User: What chemical problem does this site on the head-tail adaptor protein from Clostridia pose?

Model: Its strands and loops mix greasy side chains with polar and charged ones. A binder has to cover the former without leaving the latter stripped of water and short of partners. All structures and outcomes here are computed, and none is measured in an experiment.

User: The target sequence is: MDISALNSRITIQKSNSVCDEVGNYTLRWEDYFSCYATISNASGGEDEKGDVAENESLSFTVRYCKKAVGVNSTEYRISFNNKTYNIKYVDLMGFKKKSIKFKAELVV

The starting minibinder, 77 residues long, is: SEEERREEAQRLLRRVFQLALRLKEALREQGRRSRNVRFLKRQLRRNVRRLERQRRYVANQAKVRKMIRYFRRVLRQ

Structure prediction before any mutation:
Amino acid sequence: MDISALNSRITIQKSNSVCDEVGNYTLRWEDYFSCYATISNASGGEDEKGDVAENESLSFTVRYCKKAVGVNSTEYRISFNNKTYNIKYVDLMGFKKKSIKFKAELVV
Amino acid sequence: SEEERREEAQRLLRRVFQLALRLKEALREQGRRSRNVRFLKRQLRRNVRRLERQRRYVANQAKVRKMIRYFRRVLRQ
């Protein structure tokens, strides 16, 4: 069990493409929903490479809900503490349907 | 069913296009050597491979061929 508990507020954002008047497509990020999450260090086991320092990789564990189930790593990102995190992996935690874990990496 | 495969392929094409846009923005703002660019290149590369496996289900084959060439050009930047 993560000792941090569900006590940190995060916002999940969704990307949309919009066409400008010249015909070019640009990205727009919009807030999709906000929720409480347990925040912990993202771990790939014992492998800590130089590009993924402890404070640059976080896991966000949230309650299982329909909006959270729809989140994927290609169209969504996480905003937390005025920082943006790319979602590397979505862990649905097996068949329990109690929580979802987003393994994320800080956008610098 | 074949209709489900067509729908999946169209969704995938849209997602790959969004990834390419994300990568282009990151290249402009952060440069080729940033962690964000490296992450997005990995994601785009992975999803282009998925798209290639499903390309026969995309209705406009000439368009998907051109789009895949475009995605590969973006990856080389």

What does the mutant with Leu12Gln and Arg15Leu do?

Model: Predicted binding is essentially unchanged. Binder position 12, on the first helix, has no lasting target contact either way. Arg15 lies against target Glu75, whereas leucine only grazes target Thr74. Elsewhere, binder Arg35 gains contact with target Glu105 and binder Glu25 stops packing against target Leu27. The start remains the running best.

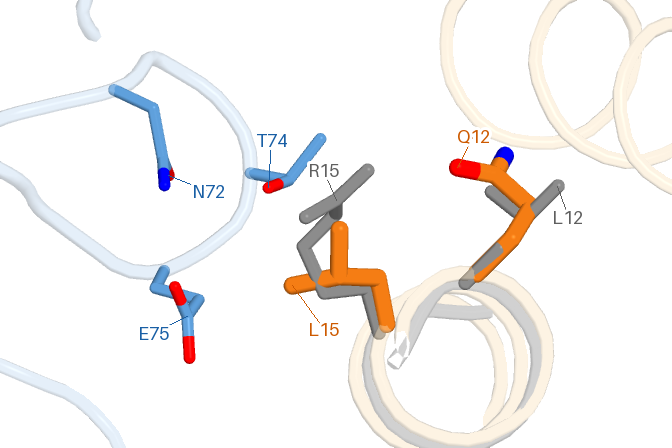
Arg15Leu and Leu12Gln near target Asn72, Thr74 and Glu75, with old side chains gray, new ones orange and target residues blue. In every panel, a dashed line is a polar contact in that particular model; the text counts only contacts that most of the models share.

User: What about Phe39Ile, on the second helix?

Model: It is predicted to impair binding severely. Phe39 rests on target Asn86 and Lys88, while the mutant has no reliable pose. A flat ring plausibly covers these side chains better than a short, branched group can.

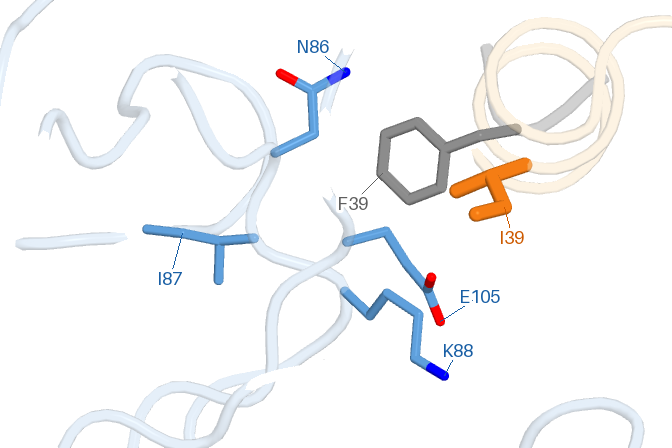
Phe39Ile beside target Asn86, Ile87, Lys88 and Glu105.

User: And Leu21Phe with Asn36Asp?

Model: The predicted effect is strongly negative. Leu21, on the first helix, sits against target Ser17, Tyr25 and Leu27, and Asn36, on the second, hydrogen-bonds to target Asn86. The mutant's placement is uncertain, so either added bulk or added charge could be responsible.

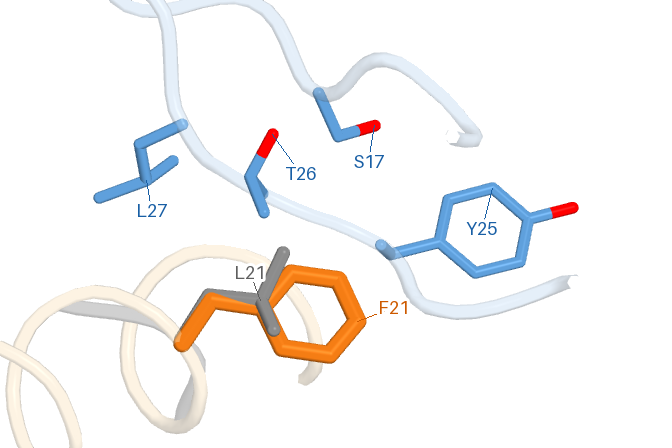
Leu21Phe near target Ser17, Tyr25, Thr26 and Leu27, with the mutant laid onto the earlier pose.

User: How does Phe39Tyr fare?

Model: It underperforms in silico. The ring survives, but no dependable pose emerges. The added hydroxyl may be hard to accommodate where phenylalanine meets target Asn86 and Lys88.

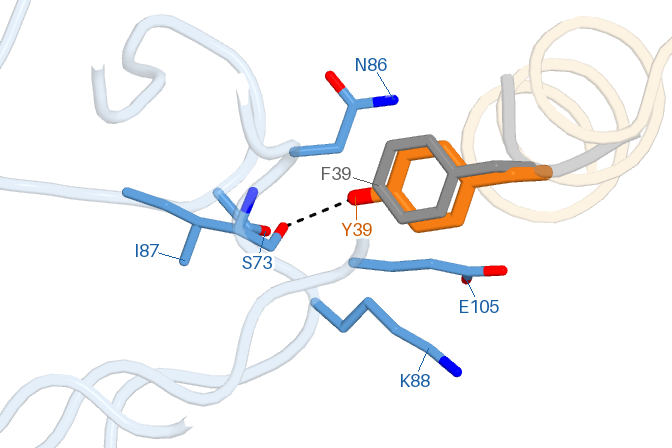
Phe39Tyr with target Ser73, Asn86, Ile87, Lys88 and Glu105.

User: What happens with Leu19Gln and Arg42Gln?

Model: The pair is predicted to diminish binding. Leu19, on the first helix, touches target Thr74, while Arg42, on the second, has no persistent partner. That makes position 19 the likelier cause, but the mutant's pose is too uncertain to say.

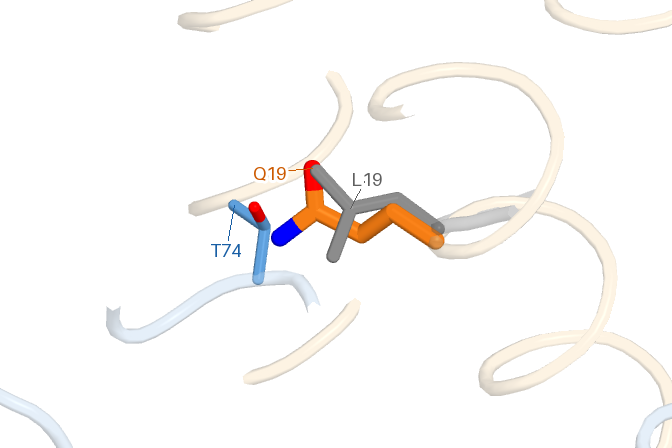
Leu19Gln beside target Thr74.

User: And Gln18Ile, on the first helix?

Model: This replacement is predicted to boost binding. Glutamine hydrogen-bonds to target Ser15, whereas isoleucine nestles against target Asn16, Ser17 and Leu27. Covering that strand surface seems worth more than an exposed hydrogen bond, for which water competes. Although binder Glu25 loosens its contact with Leu27, the mutant becomes the running best.

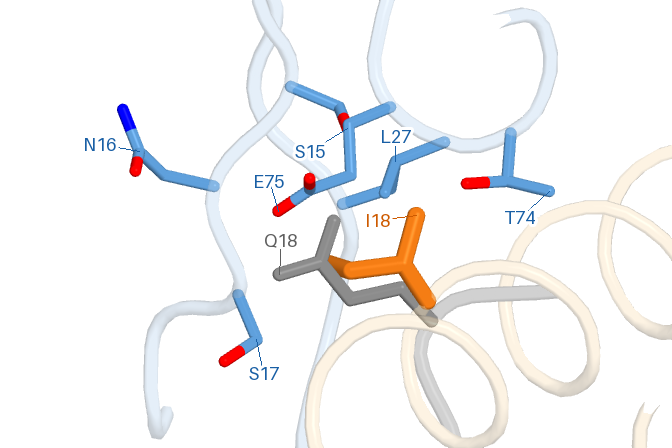
Gln18Ile among target Ser15, Asn16, Ser17, Leu27, Thr74 and Glu75.

User: What does Asn60Asp do on that background?

Model: The predicted effect is neutral. This binder loop position makes no steady contact with the target as either residue, so the running best stands.

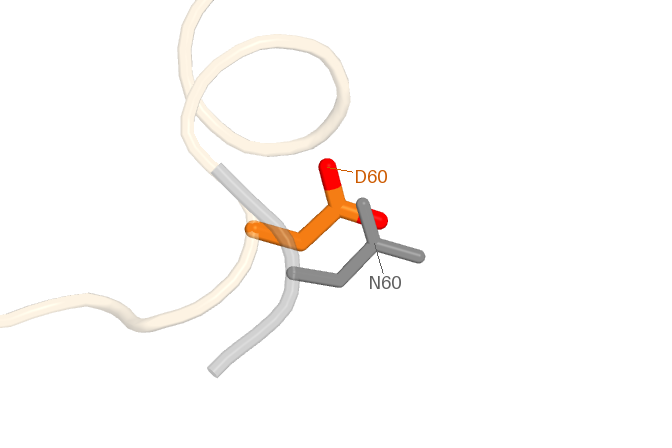
Asn60Asp, with no target residue close enough to draw.

User: How about Leu19Ile with Glu25Lys?

Model: This mutant underperforms badly in silico. Isoleucine still meets target Thr74. Glu25, on the first helix, brushes target Leu27 and Trp29, and lysine loses even that. Such small contact changes do not explain the drop. Branching near the helix backbone or more positive charge on an arginine-rich binder might contribute.

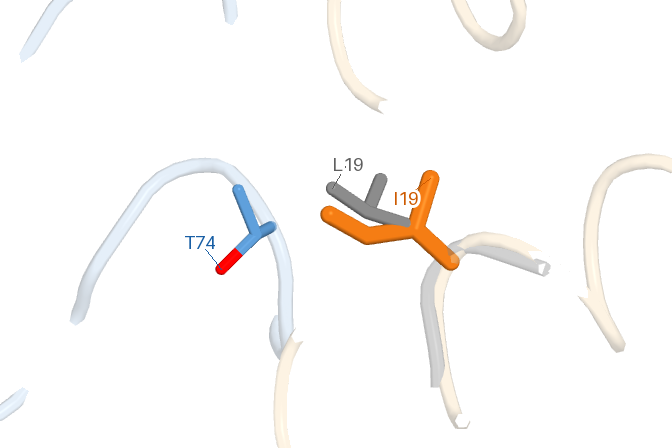
Leu19Ile next to target Thr74.

User: And Phe39His?

Model: It is predicted to impair binding. Histidine keeps the contact with target Lys88 but loses Asn86. With isoleucine and tyrosine also falling short, this spot appears to favor a full-sized, nonpolar ring.

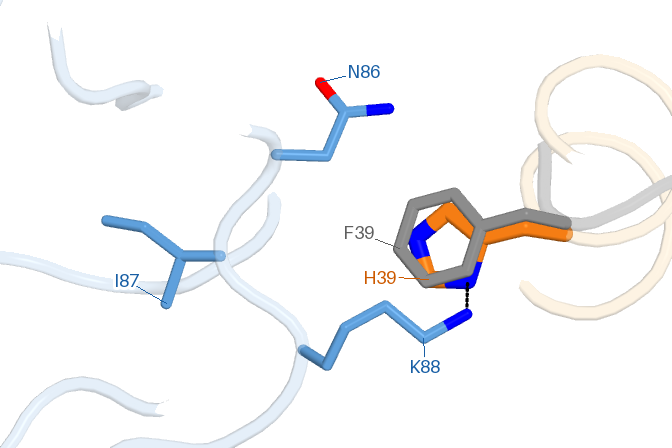
Phe39His against target Asn86, Ile87 and Lys88.

User: What comes of Asn36Ser?

Model: The predicted effect is positive, and this mutant becomes the running best. Serine keeps the hydrogen bond to target Asn86, while binder Gln30 loses one to the backbone of target Val108. A shorter side chain may make its bond with less crowding, though the contacts alone do not account for the gain.

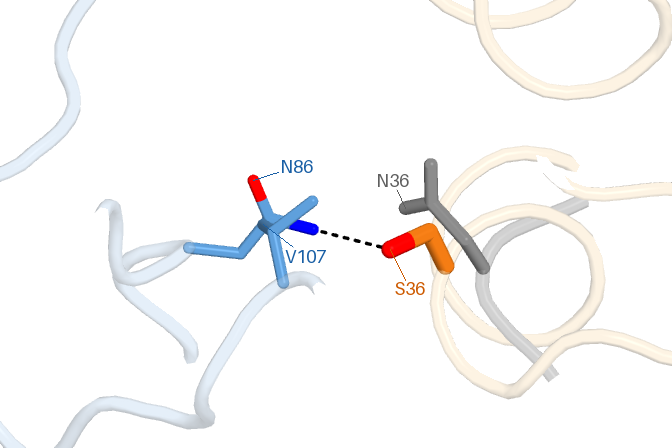
Asn36Ser near target Asn86 and Val107.

User: What about Leu19Ala with Glu25Asp?

Model: Together they outperform the running best in silico, and both are carried forward. Alanine only skims target Thr74, and aspartate stays in faint contact with target Leu27 but not Trp29. Binder Gln43, on the second helix, now hydrogen-bonds to the backbone of target Ser73 and lies against Thr74, while binder Ser36 loses its bond to target Asn86. Trimming position 19 may let the second helix approach this loop, but neither replacement can be credited alone.

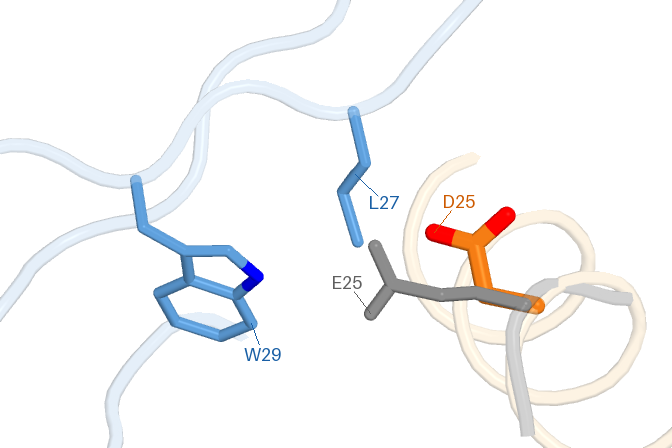
Glu25Asp beside target Leu27 and Trp29.

User: And Phe17Asn with Gln43Glu?

Model: Predicted binding holds level, so neither is kept. On the first helix, Phe17 covers target Ser17 and Tyr25, whereas asparagine just reaches Ser17. Glutamate at 43 hydrogen-bonds to both target Ser73 and Thr74. Binder Ile18 shifts from target Asn16 and Ser17 toward Glu75, binder Ser36 regains its bond, and binder Phe39 adds target Ile87. Gains and losses may cancel.

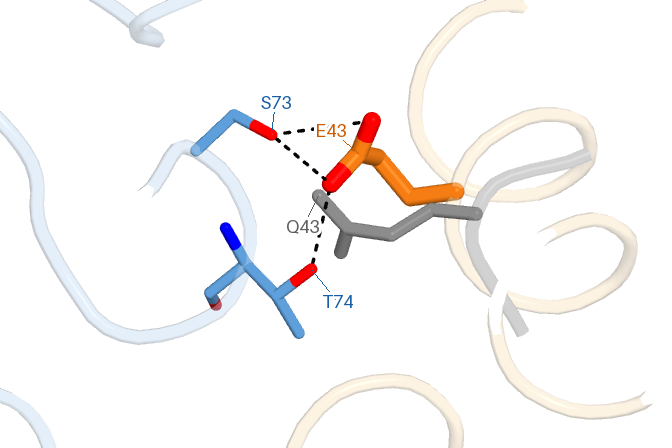
Gln43Glu with target Ser73 and Thr74.

User: What does Arg15Leu do by itself?

Model: It makes no appreciable difference in silico and is not adopted. In the running best, Arg15 lies against target Thr74 and Glu75 and forms a salt bridge with the latter. Leucine touches both without the charge, and binder Ile18 gains Thr74. The salt bridge therefore looks dispensable.

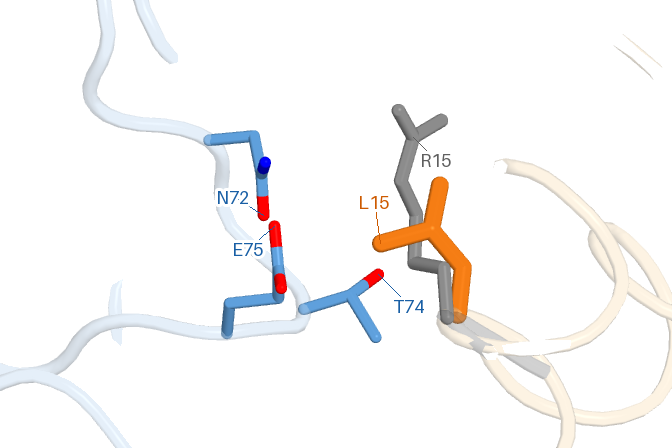
Arg15Leu near target Asn72, Thr74 and Glu75.

User: And Arg50Glu?

Model: The predicted effect is negligible. Neither side chain at this second-helix position engages the target steadily, which probably explains why a charge reversal is tolerated. The running best keeps arginine.

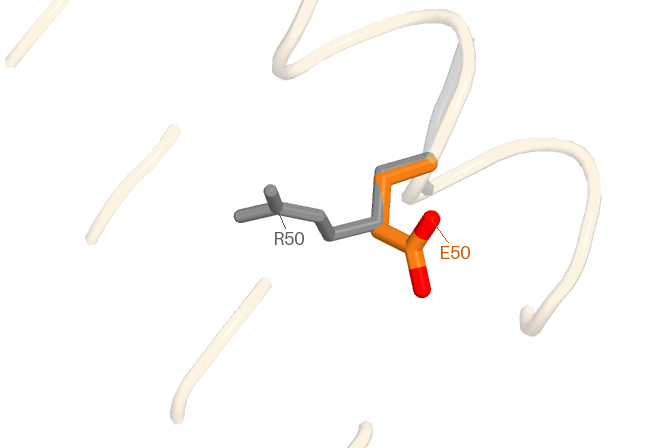
Arg50Glu, with the old binder laid onto the new pose and no target residue near enough to draw.

User: How does Arg42Gln fare alone?

Model: Predicted binding stays about the same, as does the running best. Arg42 now sits near the like charge of target Lys88. Glutamine removes that pairing without finding a partner, and binder Ser36 bonds to target Asn86 again. Any repulsion seems mild. This also points toward Leu19Gln in the earlier pair, although the background differs.

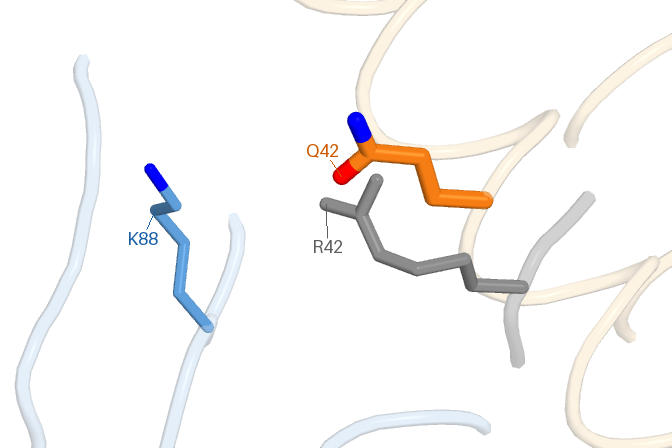
Arg42Gln beside target Lys88.

User: And Leu21Phe alone?

Model: It is predicted to diminish binding sharply. The ring retains target Tyr25 and Leu27 but loses Ser17. Binder Phe17 also loses target Ser17, and binder Ile18 trades target Asn16 for Glu75. The bulkier residue seems to push its neighbors off the strand, which could also explain the result when it accompanies Asn36Asp.

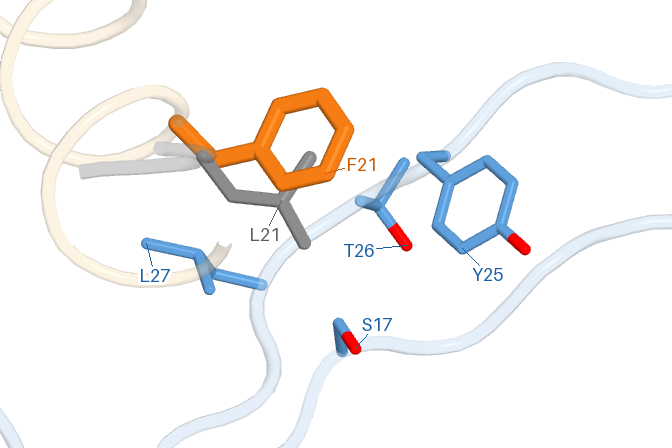
Leu21Phe against target Ser17, Tyr25, Thr26 and Leu27.

User: What about Phe17Met with Ala19Glu?

Model: The predicted effect is heavily negative. Methionine keeps target Tyr25 but loses Ser17, and glutamate presses on target Thr74, which alanine only skims. Binder Ile18 leaves target Asn16 and Ser17 for Glu75, binder Arg15 stops packing on Glu75, and binder Leu21 gains target Thr26. A larger, charged residue at 19 may displace the helix, but the two replacements cannot be separated.

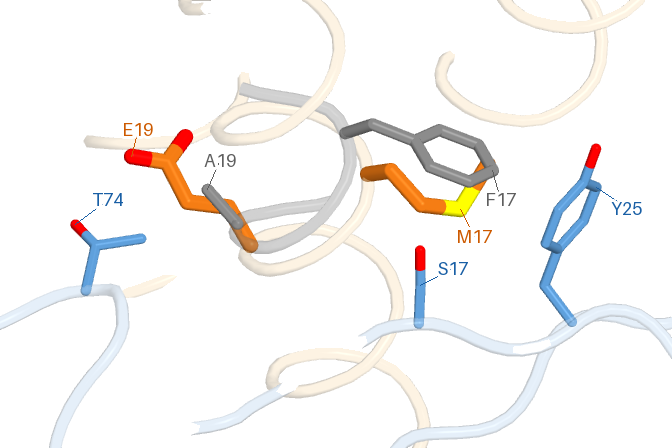
Phe17Met and Ala19Glu with target Ser17, Tyr25 and Thr74.

User: Which design comes out best overall?

Model: The one carrying Gln18Ile, Leu19Ala, Glu25Asp and Asn36Ser. It far outperforms the start in silico, and its interface is modelled with confidence.

Its sequence is: SEEERREEAQRLLRRVFIAALRLKDALREQGRRSRSVRFLKRQLRRNVRRLERQRRYVANQAKVRKMIRYFRRVLRQ

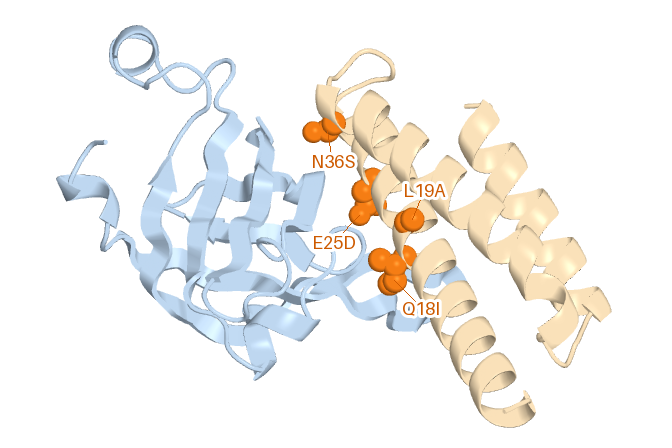
The whole final complex, with the target pale blue, the binder pale orange and side chains that differ from the start as orange spheres.

User: So what does this target want from a binder?

Model: The predictions favor nonpolar side chains of the right size on the strand surface around target Ser17, Tyr25 and Leu27: isoleucine at binder position 18 and leucine at 21. Binder Phe17 joins them but may be replaceable. On the second helix, they favor phenylalanine at 39, over target Asn86 and Lys88.

Polar contacts surround these patches. Binder Arg22 lies on target Leu27 and Trp29 and hydrogen-bonds to Asn86 and the backbone of Ser73 and Thr74, while binder Arg35 forms a salt bridge with target Glu105. Neither is varied, so their importance is inferred. Binder Gln43 and Asn47 add hydrogen bonds to the same target loop. Serine is favored at binder position 36, as are alanine at 19 and aspartate at 25, at least as a pair.

The predictions argue against phenylalanine at 21 and against isoleucine, tyrosine or histidine at 39. Less certainly, they discourage larger residues at 19 and lysine at 25. The charge changes tried at binder positions 15, 42, 50 and 60 matter little, so close fit against the target's strands deserves attention first.